# Reading a binder for a TRAM domain-containing protein, edit by edit

The target is a TRAM domain-containing protein known from metagenomes.

Target sequence: MGELQKLFLGEKLTVRVLPGRGGKPIGRLQDGRVILFDQDNPYWSILAPGQSVECHVKVMSENYIIVDPISEPEAAVIVHYPEEEDFPDIDMKPIIKDLEKMIKKVKGKNAEIVPRALLRIIQLEQLIIKILKRG

Starting binder, the first reference: MSEAEKEALLSMIEELIAEVKRLIRFLEREFREARASGDPEYADKPARLLRIAYERLDVLYRLYRIAKRQ

Every structure and every effect described here is computed, with predicted complexes scored at the interface, and nothing has been measured.

## Step 1: L50A and I52L

Problem: Both edits fall on helix 2 of the binder. One trims Leu50 to alanine, and the other swaps Ile52 for its isomer leucine. What happens to predicted binding?

Solution: The pair is expected to hurt, and the reference stays as it is. Leu50 packs on the target's Pro19, while Ala50 has no steady contact. Ile52 touches the target's Ile95, Leu99 and Leu118, but Leu52 keeps only Ile95. A likely reason is size, since alanine is too small to replace leucine's greasy contact.

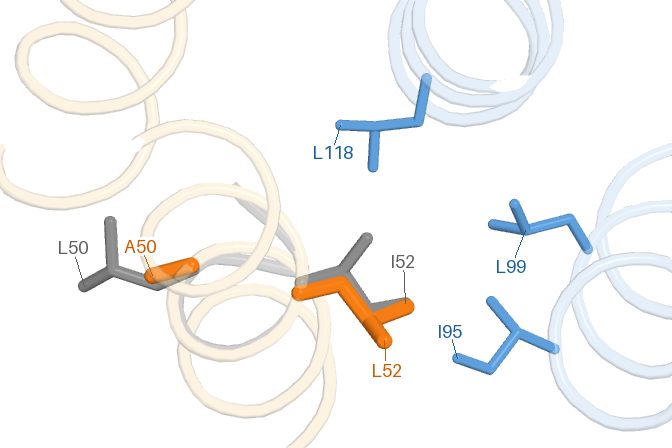
L50A and I52L in close-up, with old side chains gray, new ones orange, the target's Ile95, Leu99 and Leu118 blue, and the old binder laid onto the new pose. Dashes in these pictures mark polar contacts in a single prediction; the discussion ignores those that don't recur across predictions.

## Step 2: D44Q, L60K, Y61K and R65H

Problem: Four edits now spread along the binder's helix 2, two of them bringing in lysines. Can the target accommodate them?

Solution: Predicted binding is greatly diminished, so none is kept. Asp44 loses its side-chain hydrogen bond to the backbone of the target's Gly22. Lys60 does gain a salt bridge with the target's Glu125, but Lys61 only grazes Ile78, where Tyr61 packs on Val77 and Ile78. Position 65 has little contact either way. Charged lysine probably suits that greasy patch less well than tyrosine, though the four edits cannot be separated.

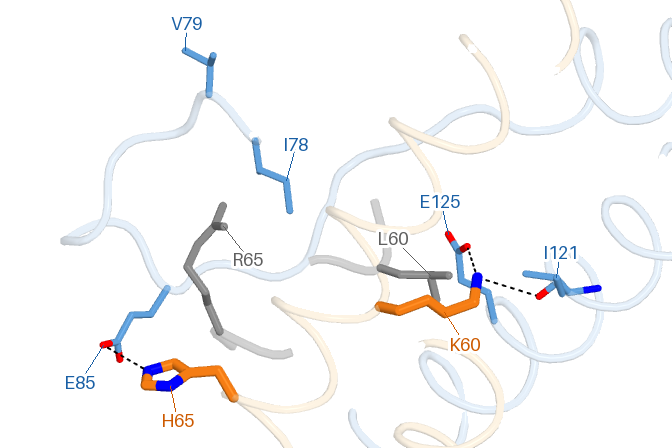
L60K and R65H in close-up, with the target's Ile78, Val79, Glu85, Ile121 and Glu125.

## Step 3: I52L and D58T

Problem: I52L returns, this time with D58T, which replaces a charged side chain on the binder's helix 2 with a small polar one. Does the new partner matter?

Solution: This pair is predicted to leave binding about where it was, and the reference does not change. Leu52 again keeps the target's Ile95 and loses Leu99 and Leu118. Thr58 holds the hydrogen bond to Tyr81 but gives up the salt bridge with Arg16. Contacts are lost on balance, so they do not explain the level result.

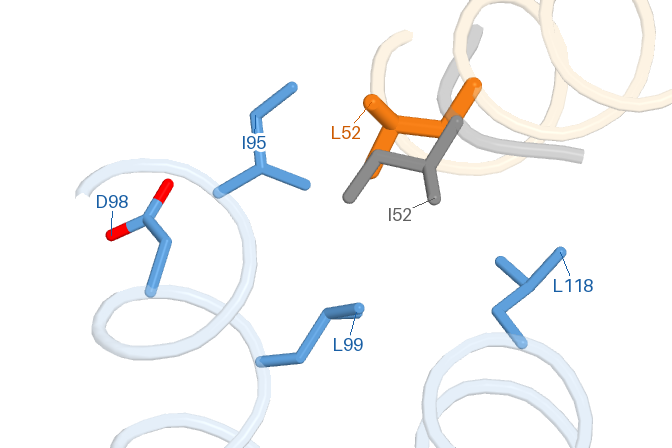
I52L in close-up, with the target's Ile95, Asp98, Leu99 and Leu118.

## Step 4: R56E and R65M

Problem: On the binder's helix 2, R56E reverses a charge and R65M removes one. How should the target respond?

Solution: The edits are expected to hurt badly, and both are dropped. Arg56 forms a salt bridge with the target's Glu125 and packs on Ile121 and Ile122. Glu56 still packs there, but now sets a negative charge beside Glu125. That repulsion is the likely problem, as residue 65 has no steady contact before or after.

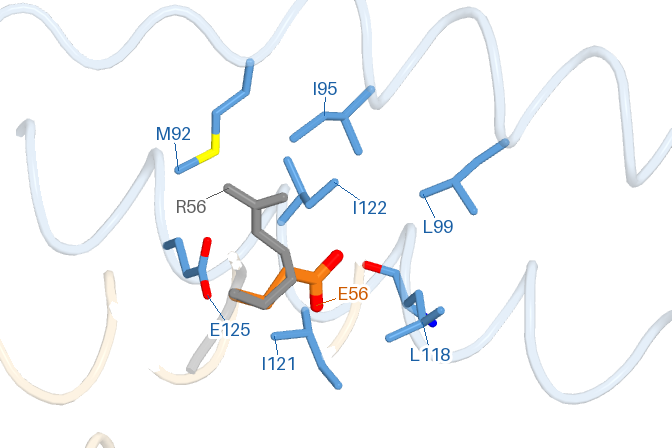
R56E in close-up, with the target's Met92, Ile95, Leu99, Leu118, Ile121, Ile122 and Glu125.

## Step 5: E28R and F31W

Problem: Near the end of the binder's helix 1, E28R reverses a charge and F31W enlarges an aromatic ring system. Is this a good trade?

Solution: Yes, the pair is predicted to boost binding, and both edits enter the reference. Glu28 only brushes the target's Pro49, whereas the Arg28 side chain hydrogen-bonds to that residue's backbone. Trp31 keeps Phe31's contact with Pro19 and exchanges Gly23 for Pro49. The larger side chains probably cover more of this proline-lined surface, though their shares are unknown.

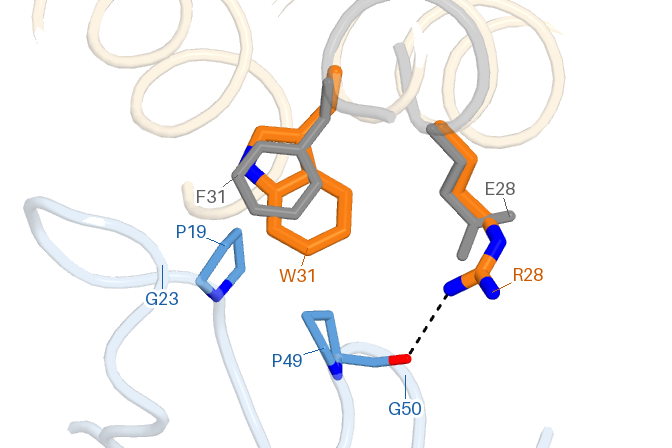
F31W and E28R in close-up, with the target's Pro19, Gly23, Pro49 and Gly50.

## Step 6: L23I and R56A

Problem: L23I reshapes a greasy side chain on the binder's helix 1, while R56A cuts Arg56 back to a stub on helix 2. Will the interface tolerate both?

Solution: Predicted binding diminishes, and the reference stands. Ile23 keeps the target's Leu118 but loses Val114 and Ala117. Ala56 barely reaches Ile122 and Glu125, and the salt bridge is gone. Alanine has no charge to offer Glu125, which may account for part of the loss.

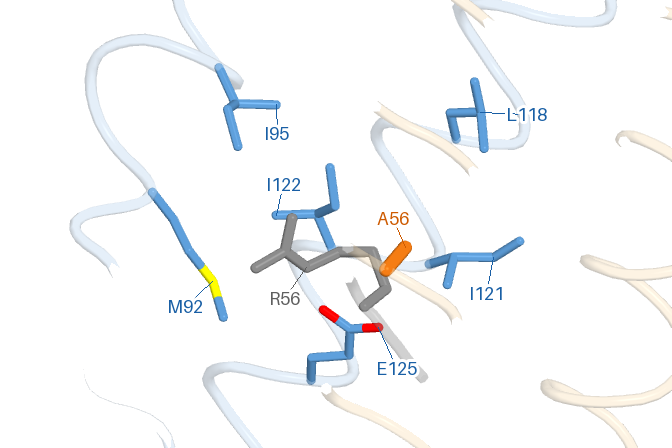
R56A in close-up, with the target's Met92, Ile95, Leu118, Ile121, Ile122 and Glu125.

## Step 7: L50D, I52A, L60F and I66Y

Problem: Four greasy positions on the binder's helix 2 change together, to an acid, a smaller residue and two aromatics. Do the aromatics make up for the rest?

Solution: The set is expected to hurt a great deal, and it is discarded. Asp50 loses the target's Pro19, and Ala52 keeps only Ile95. Phe60 adds Ile121 to Glu125, and Tyr66 still packs on Phe87 and Leu132. The binder also shifts, and Arg28 and Trp31 lose their Pro49 contacts. A charged aspartate in place of greasy Leu50 is a plausible contributor.

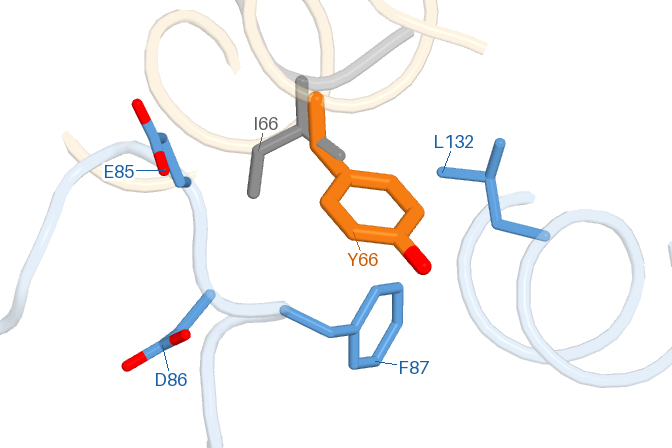
I66Y in close-up, with the target's Glu85, Asp86, Phe87 and Leu132 and the old binder laid onto the new pose.

## Step 8: L16P and F26H

Problem: Both edits land on the binder's helix 1, where L16P introduces a proline and F26H a more polar ring. What is the effect?

Solution: They are expected to hurt, so Leu16 and Phe26 remain. Pro16 still packs on the target's Leu124, but His26 barely meets Val114, on which Phe26 packs. Histidine's polarity probably makes it a poorer partner for valine, although L16P may contribute too.

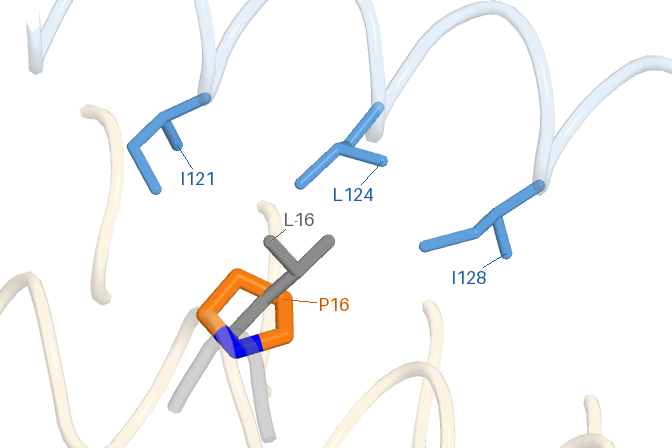
L16P in close-up, with the target's Ile121, Leu124 and Ile128.

## Step 9: F26L, R28G, Y54H and R62G

Problem: Two edits on each binder helix shrink or remove side chains. How much can be taken away?

Solution: Predicted binding falls heavily, and all four are rejected. Gly28 loses the hydrogen bond to the backbone of the target's Pro49. Gly62 loses those to Gln30 and the backbone of Asp86. Leu26 scarcely touches Val114, and His54 swaps Arg16 and Leu18 for Pro49. Glycine has no side chain with which to replace arginine's contacts, a likely part of the cost.

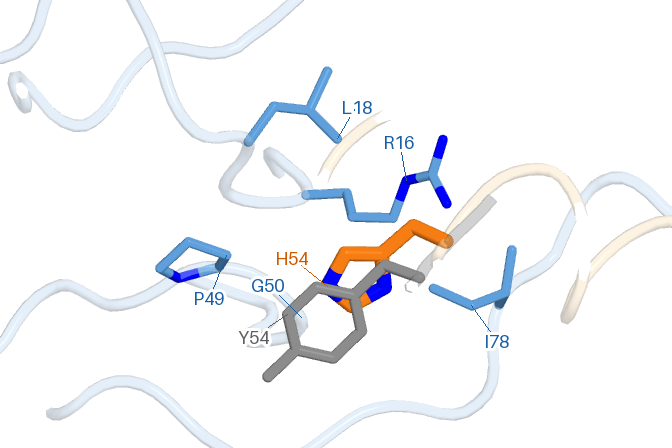
Y54H in close-up, with the target's Arg16, Leu18, Pro49, Gly50 and Ile78.

## Step 10: M12Y, R51V, I66V and A67W

Problem: One edit on the binder's helix 1 and three on helix 2 mix added bulk with lost charge. Does the extra packing pay?

Solution: It does not appear to, as binding is predicted to diminish sharply and the reference holds. Trp67 adds the target's Ile131 to Leu132, Val66 keeps its contacts, and Tyr12 exchanges Ile128 for Leu124. Val51 packs on Pro19, Pro49 and Gly50 but loses Arg51's hydrogen bond to the backbone of Pro19. Valine's nonpolar side chain cannot make that bond, which may matter here.

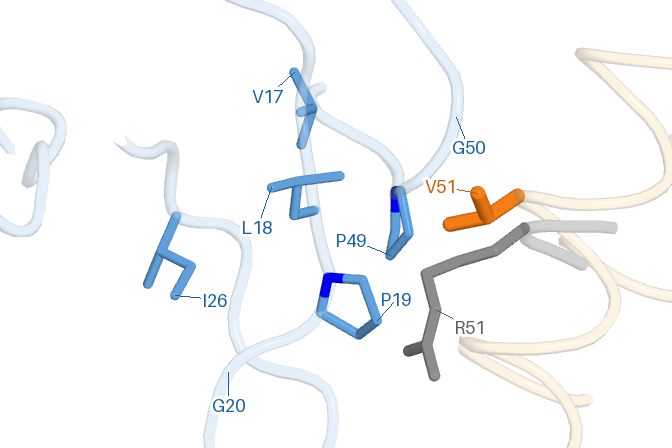
R51V in close-up, with the target's Val17, Leu18, Pro19, Gly20, Ile26, Pro49 and Gly50.

## Step 11: M1W and K21F

Problem: M1W puts a large aromatic at the binder's first residue, and K21F puts another on helix 1. Does more aromatic surface help?

Solution: The pair is expected to hurt, and neither edit is kept. Yet Trp1 packs on the target's Ile131, Leu132 and Gly135, and Phe21 gains Ala75. Elsewhere, Arg28 moves from Pro49 to Glu72 and Pro73, and Trp31 loses Pro19 and Pro49. These contacts do not clearly explain the result.

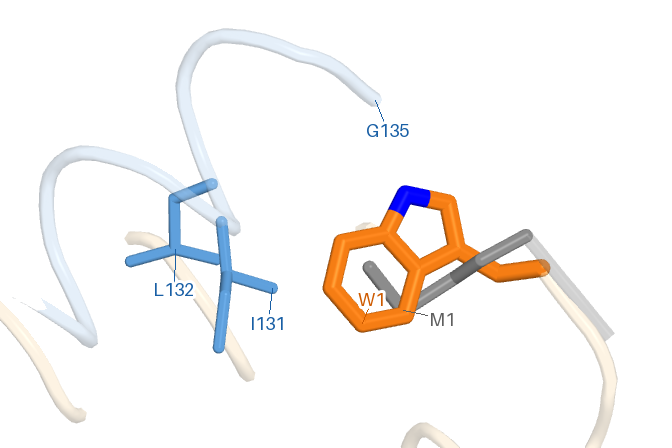
M1W in close-up, with the target's Ile131, Leu132 and Gly135.

## Step 12: M12Q, R56P, L57I and L63S

Problem: M12Q sits on the binder's helix 1 and the other three on helix 2, with two greasy residues turning polar. What follows?

Solution: A large loss of binding is predicted, and the reference is unchanged. Gln12 loses the target's Ile128. Ser63 gives up Pro88, Glu125, Ile128 and Ile129 for Phe87 alone. Pro56 keeps Ile121 and Ile122 without the salt bridge to Glu125, and residue 57 has only marginal contact either way. Polar side chains against a greasy surface offer one likely reason among several.

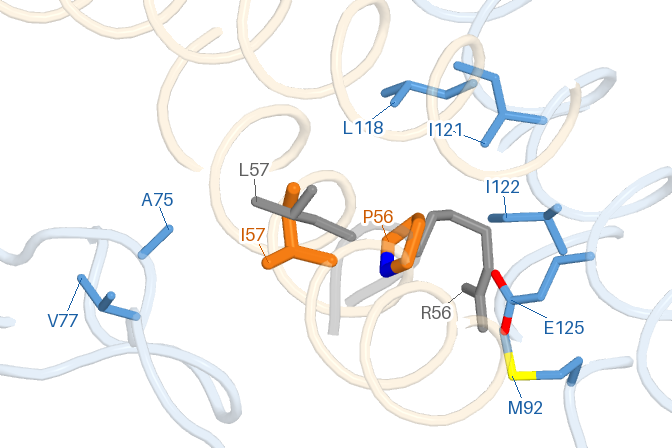
R56P and L57I in close-up, with the target's Ala75, Val77, Met92, Leu118, Ile121, Ile122 and Glu125.

## Step 13: K45L and R56H

Problem: On the binder's helix 2, K45L trades charge for grease, and R56H tries a ring that can still hydrogen-bond. Is histidine enough?

Solution: The pair is expected to hurt, so Lys45 and Arg56 stay. Leu45 gains packing on the target's Met102. His56 hydrogen-bonds to Glu125 and reaches Met92, but loses Ile121 and the salt bridge. Histidine usually carries less positive charge than arginine, so its hold on Glu125 may be weaker.

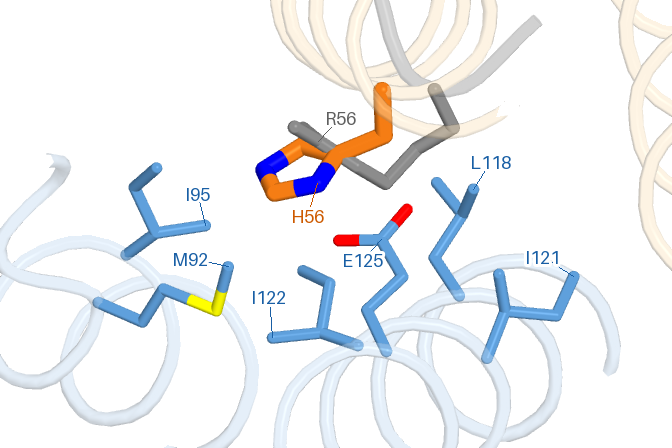
R56H in close-up, with the target's Met92, Ile95, Leu118, Ile121, Ile122 and Glu125.

## Step 14: R56K and L60Y

Problem: R56K preserves the positive charge on the binder's helix 2, and L60Y adds an aromatic nearby. Does keeping the charge suffice?

Solution: Predicted binding is much diminished, and both edits are set aside. In the reference, Arg56 pairs with the target's Glu125 and Leu60 packs against it. The edited complex has no placement reliable enough to read contacts from, so the cause stays open.

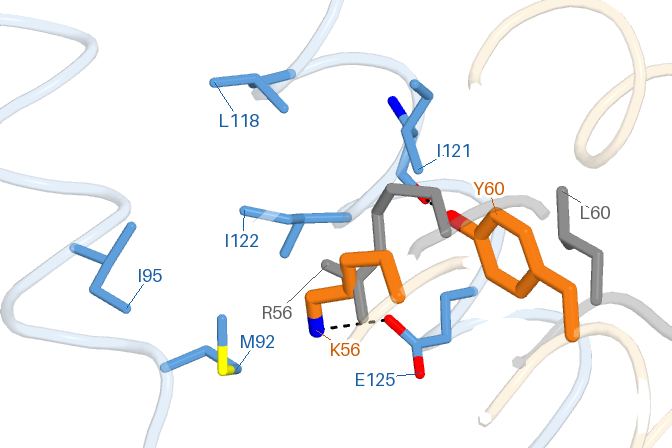
R56K and L60Y in close-up, with the target's Met92, Ile95, Leu118, Ile121, Ile122 and Glu125.

## Step 15: D58Y, V59I, R62Q and R65P

Problem: Four edits on the binder's helix 2 remove three charges and add an aromatic and a larger greasy residue. Is the exchange worthwhile?

Solution: This set is predicted to boost binding, and all four edits join the reference. Asp58 gives up its salt bridge with the target's Arg16, but Tyr58 packs on Pro19, Pro49, Gly50, Tyr81 and Ile90. Ile59 adds Pro88, Ile90 and Met92. Gln62 keeps Pro88 without Arg62's hydrogen bonds, and residue 65 has no steady contact. Arg28 now pairs with Glu72. Tyrosine's broad aromatic side chain plausibly helps, though no edit is isolated.

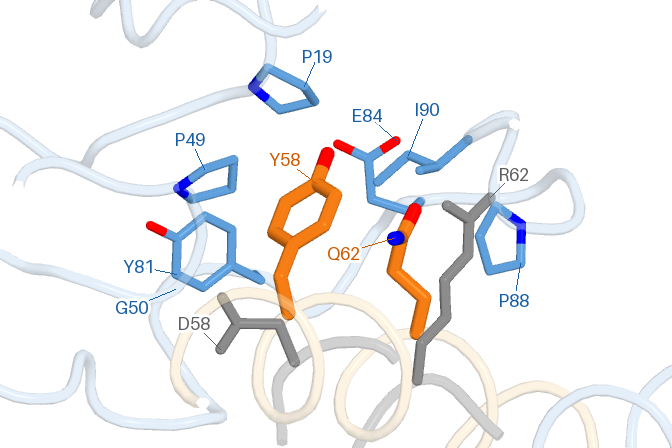
D58Y and R62Q in close-up, with the target's Pro19, Pro49, Gly50, Tyr81, Glu84, Pro88 and Ile90.

## Step 16: R32F and R69A

Problem: Each edit removes an arginine from the binder, one on helix 1 and one on helix 2. Are these charges spare?

Solution: Apparently not both, since the pair is expected to hurt and is not adopted. Arg32 forms a salt bridge with the target's Glu72, while Phe32 has no steady contact. Arg69 only brushes Glu85 to begin with. Losing the positive charge opposite Glu72 is the likelier reason.

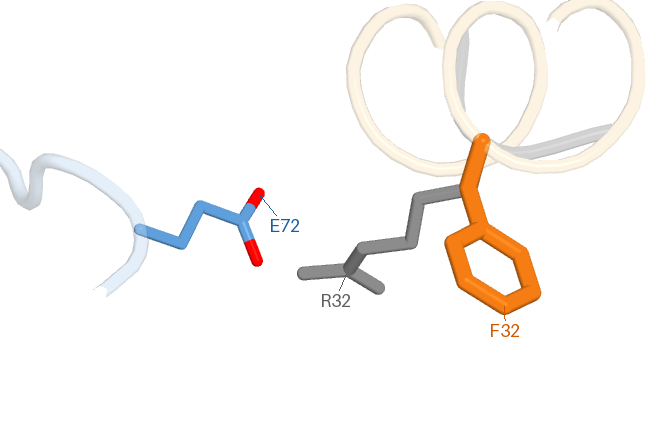
R32F in close-up, with the target's Glu72.

## Step 17: L9Q and L60F

Problem: L9Q makes a greasy position on the binder's helix 1 polar, and L60F enlarges one on helix 2. Which way does the balance tip?

Solution: Toward weaker predicted binding, so the reference remains. Leu9 packs on the target's Ile128 and Leu132, but Gln9 reaches only Ile131. Phe60 gains Ile121 and firmer contact with Glu125. Polar glutamine probably fits this greasy surface poorly.

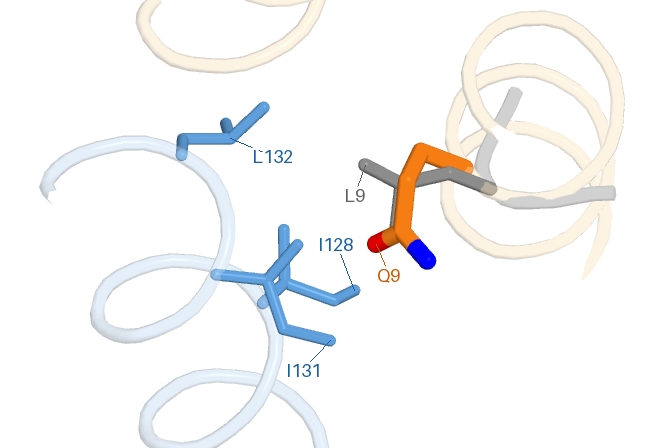
L9Q in close-up, with the target's Ile128, Ile131 and Leu132.

## Step 18: A47V, L57Q, L60M and Y61F

Problem: Four edits on the binder's helix 2 include Y61F, which removes only a hydroxyl. How much do they change?

Solution: A great deal, as the set is expected to hurt badly and is turned down. Phe61 loses the hydrogen bond to the backbone of the target's Ala76, and trades Val77 and Ile78 for Tyr81. Gln57 loosens its hold on Ala75, Val47 still packs on Ser45, and Met60 firms up against Glu125. Phenylalanine cannot replace the hydroxyl's hydrogen bond, a possible part of the loss.

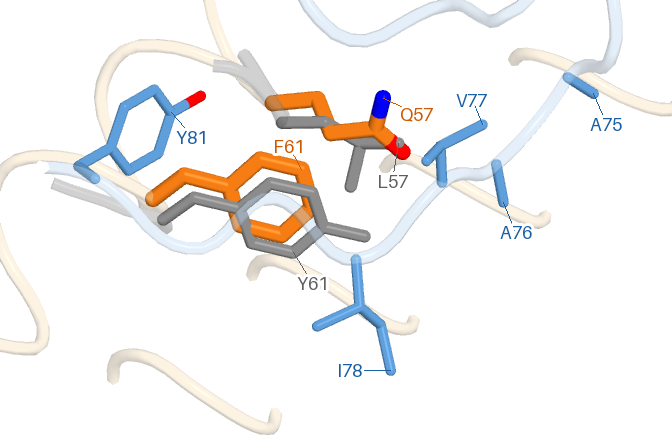
Y61F and L57Q in close-up, with the target's Ala75, Ala76, Val77, Ile78 and Tyr81.

## Step 19: M12F and A47H

Problem: Each binder helix receives a larger ring-bearing residue, M12F on helix 1 and A47H on helix 2. Does the added reach help?

Solution: Binding is predicted to drop substantially, and neither edit is taken up. Phe12 keeps the target's Ile128 and adds Leu124, while His47 gains Ile46 and a hydrogen bond to the backbone of Ser45. Trp31 loses Tyr43 and Leu50 loses Ile46, yet the contacts alone do not explain so large a fall.

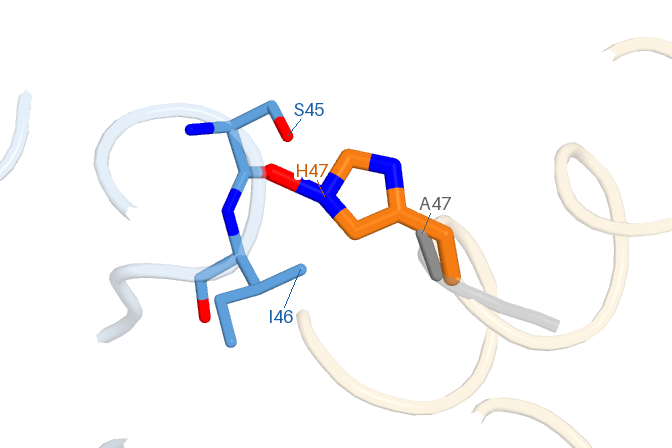
A47H in close-up, with the target's Ser45 and Ile46.

## The final design

The best design is the one reached at step 15, carrying E28R, F31W, D58Y, V59I, R62Q and R65P. Its predicted binding is far better than the starting design's.

Final binder: MSEAEKEALLSMIEELIAEVKRLIRFLRREWREARASGDPEYADKPARLLRIAYERLYILYQLYPIAKRQ

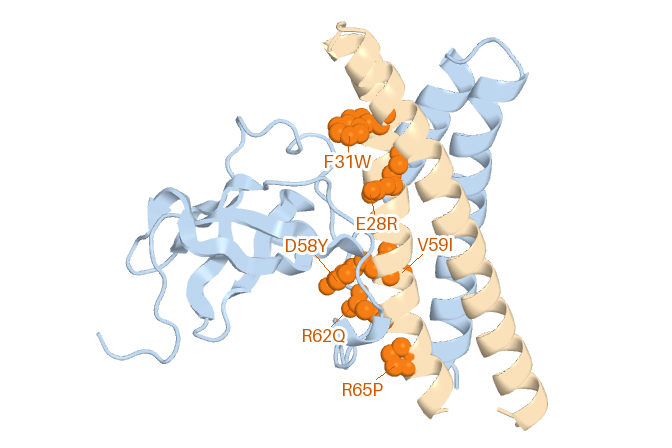
The whole final complex, with the target pale blue, the binder pale orange, and the side chains that differ from the start as orange spheres.

## What this target wants from a binder

The predictions favor a greasy face on helix 1. Leu9, Met12, Leu16, Leu23 and Phe26 meet the target's Val114, Ala117, Leu118, Leu124, Ile128 and Leu132. Polar replacements at 9, 12 and 26 all appear in weaker designs, though always with other edits. On helix 2, Leu50 and Leu63 look best left greasy. Ile52 is less strict, since leucine there comes out level in one pairing and worse in another.

Charge matters at particular places. Arg56, facing the target's Glu125, is the most consistent case: glutamate, alanine, proline, histidine and lysine all accompany losses. Arg32, opposite Glu72, also seems worth keeping. Tyr61 suits its site with both a ring and a hydroxyl, and lysine and phenylalanine each appear in much weaker sets.

The gains come with Arg28 and Trp31, then with Tyr58 and Ile59, which together cover the target's prolines, Gly50, Tyr81 and Ile90. Because they arrive in groups, their separate shares are unknown.

The predictions advise against acids at 50 or 56, glycine at 28, and bulk added for its own sake. Larger residues at 1, 12, 60 and 67 often gain contacts in designs that still rank lower, so a new contact is not by itself a sign of better binding.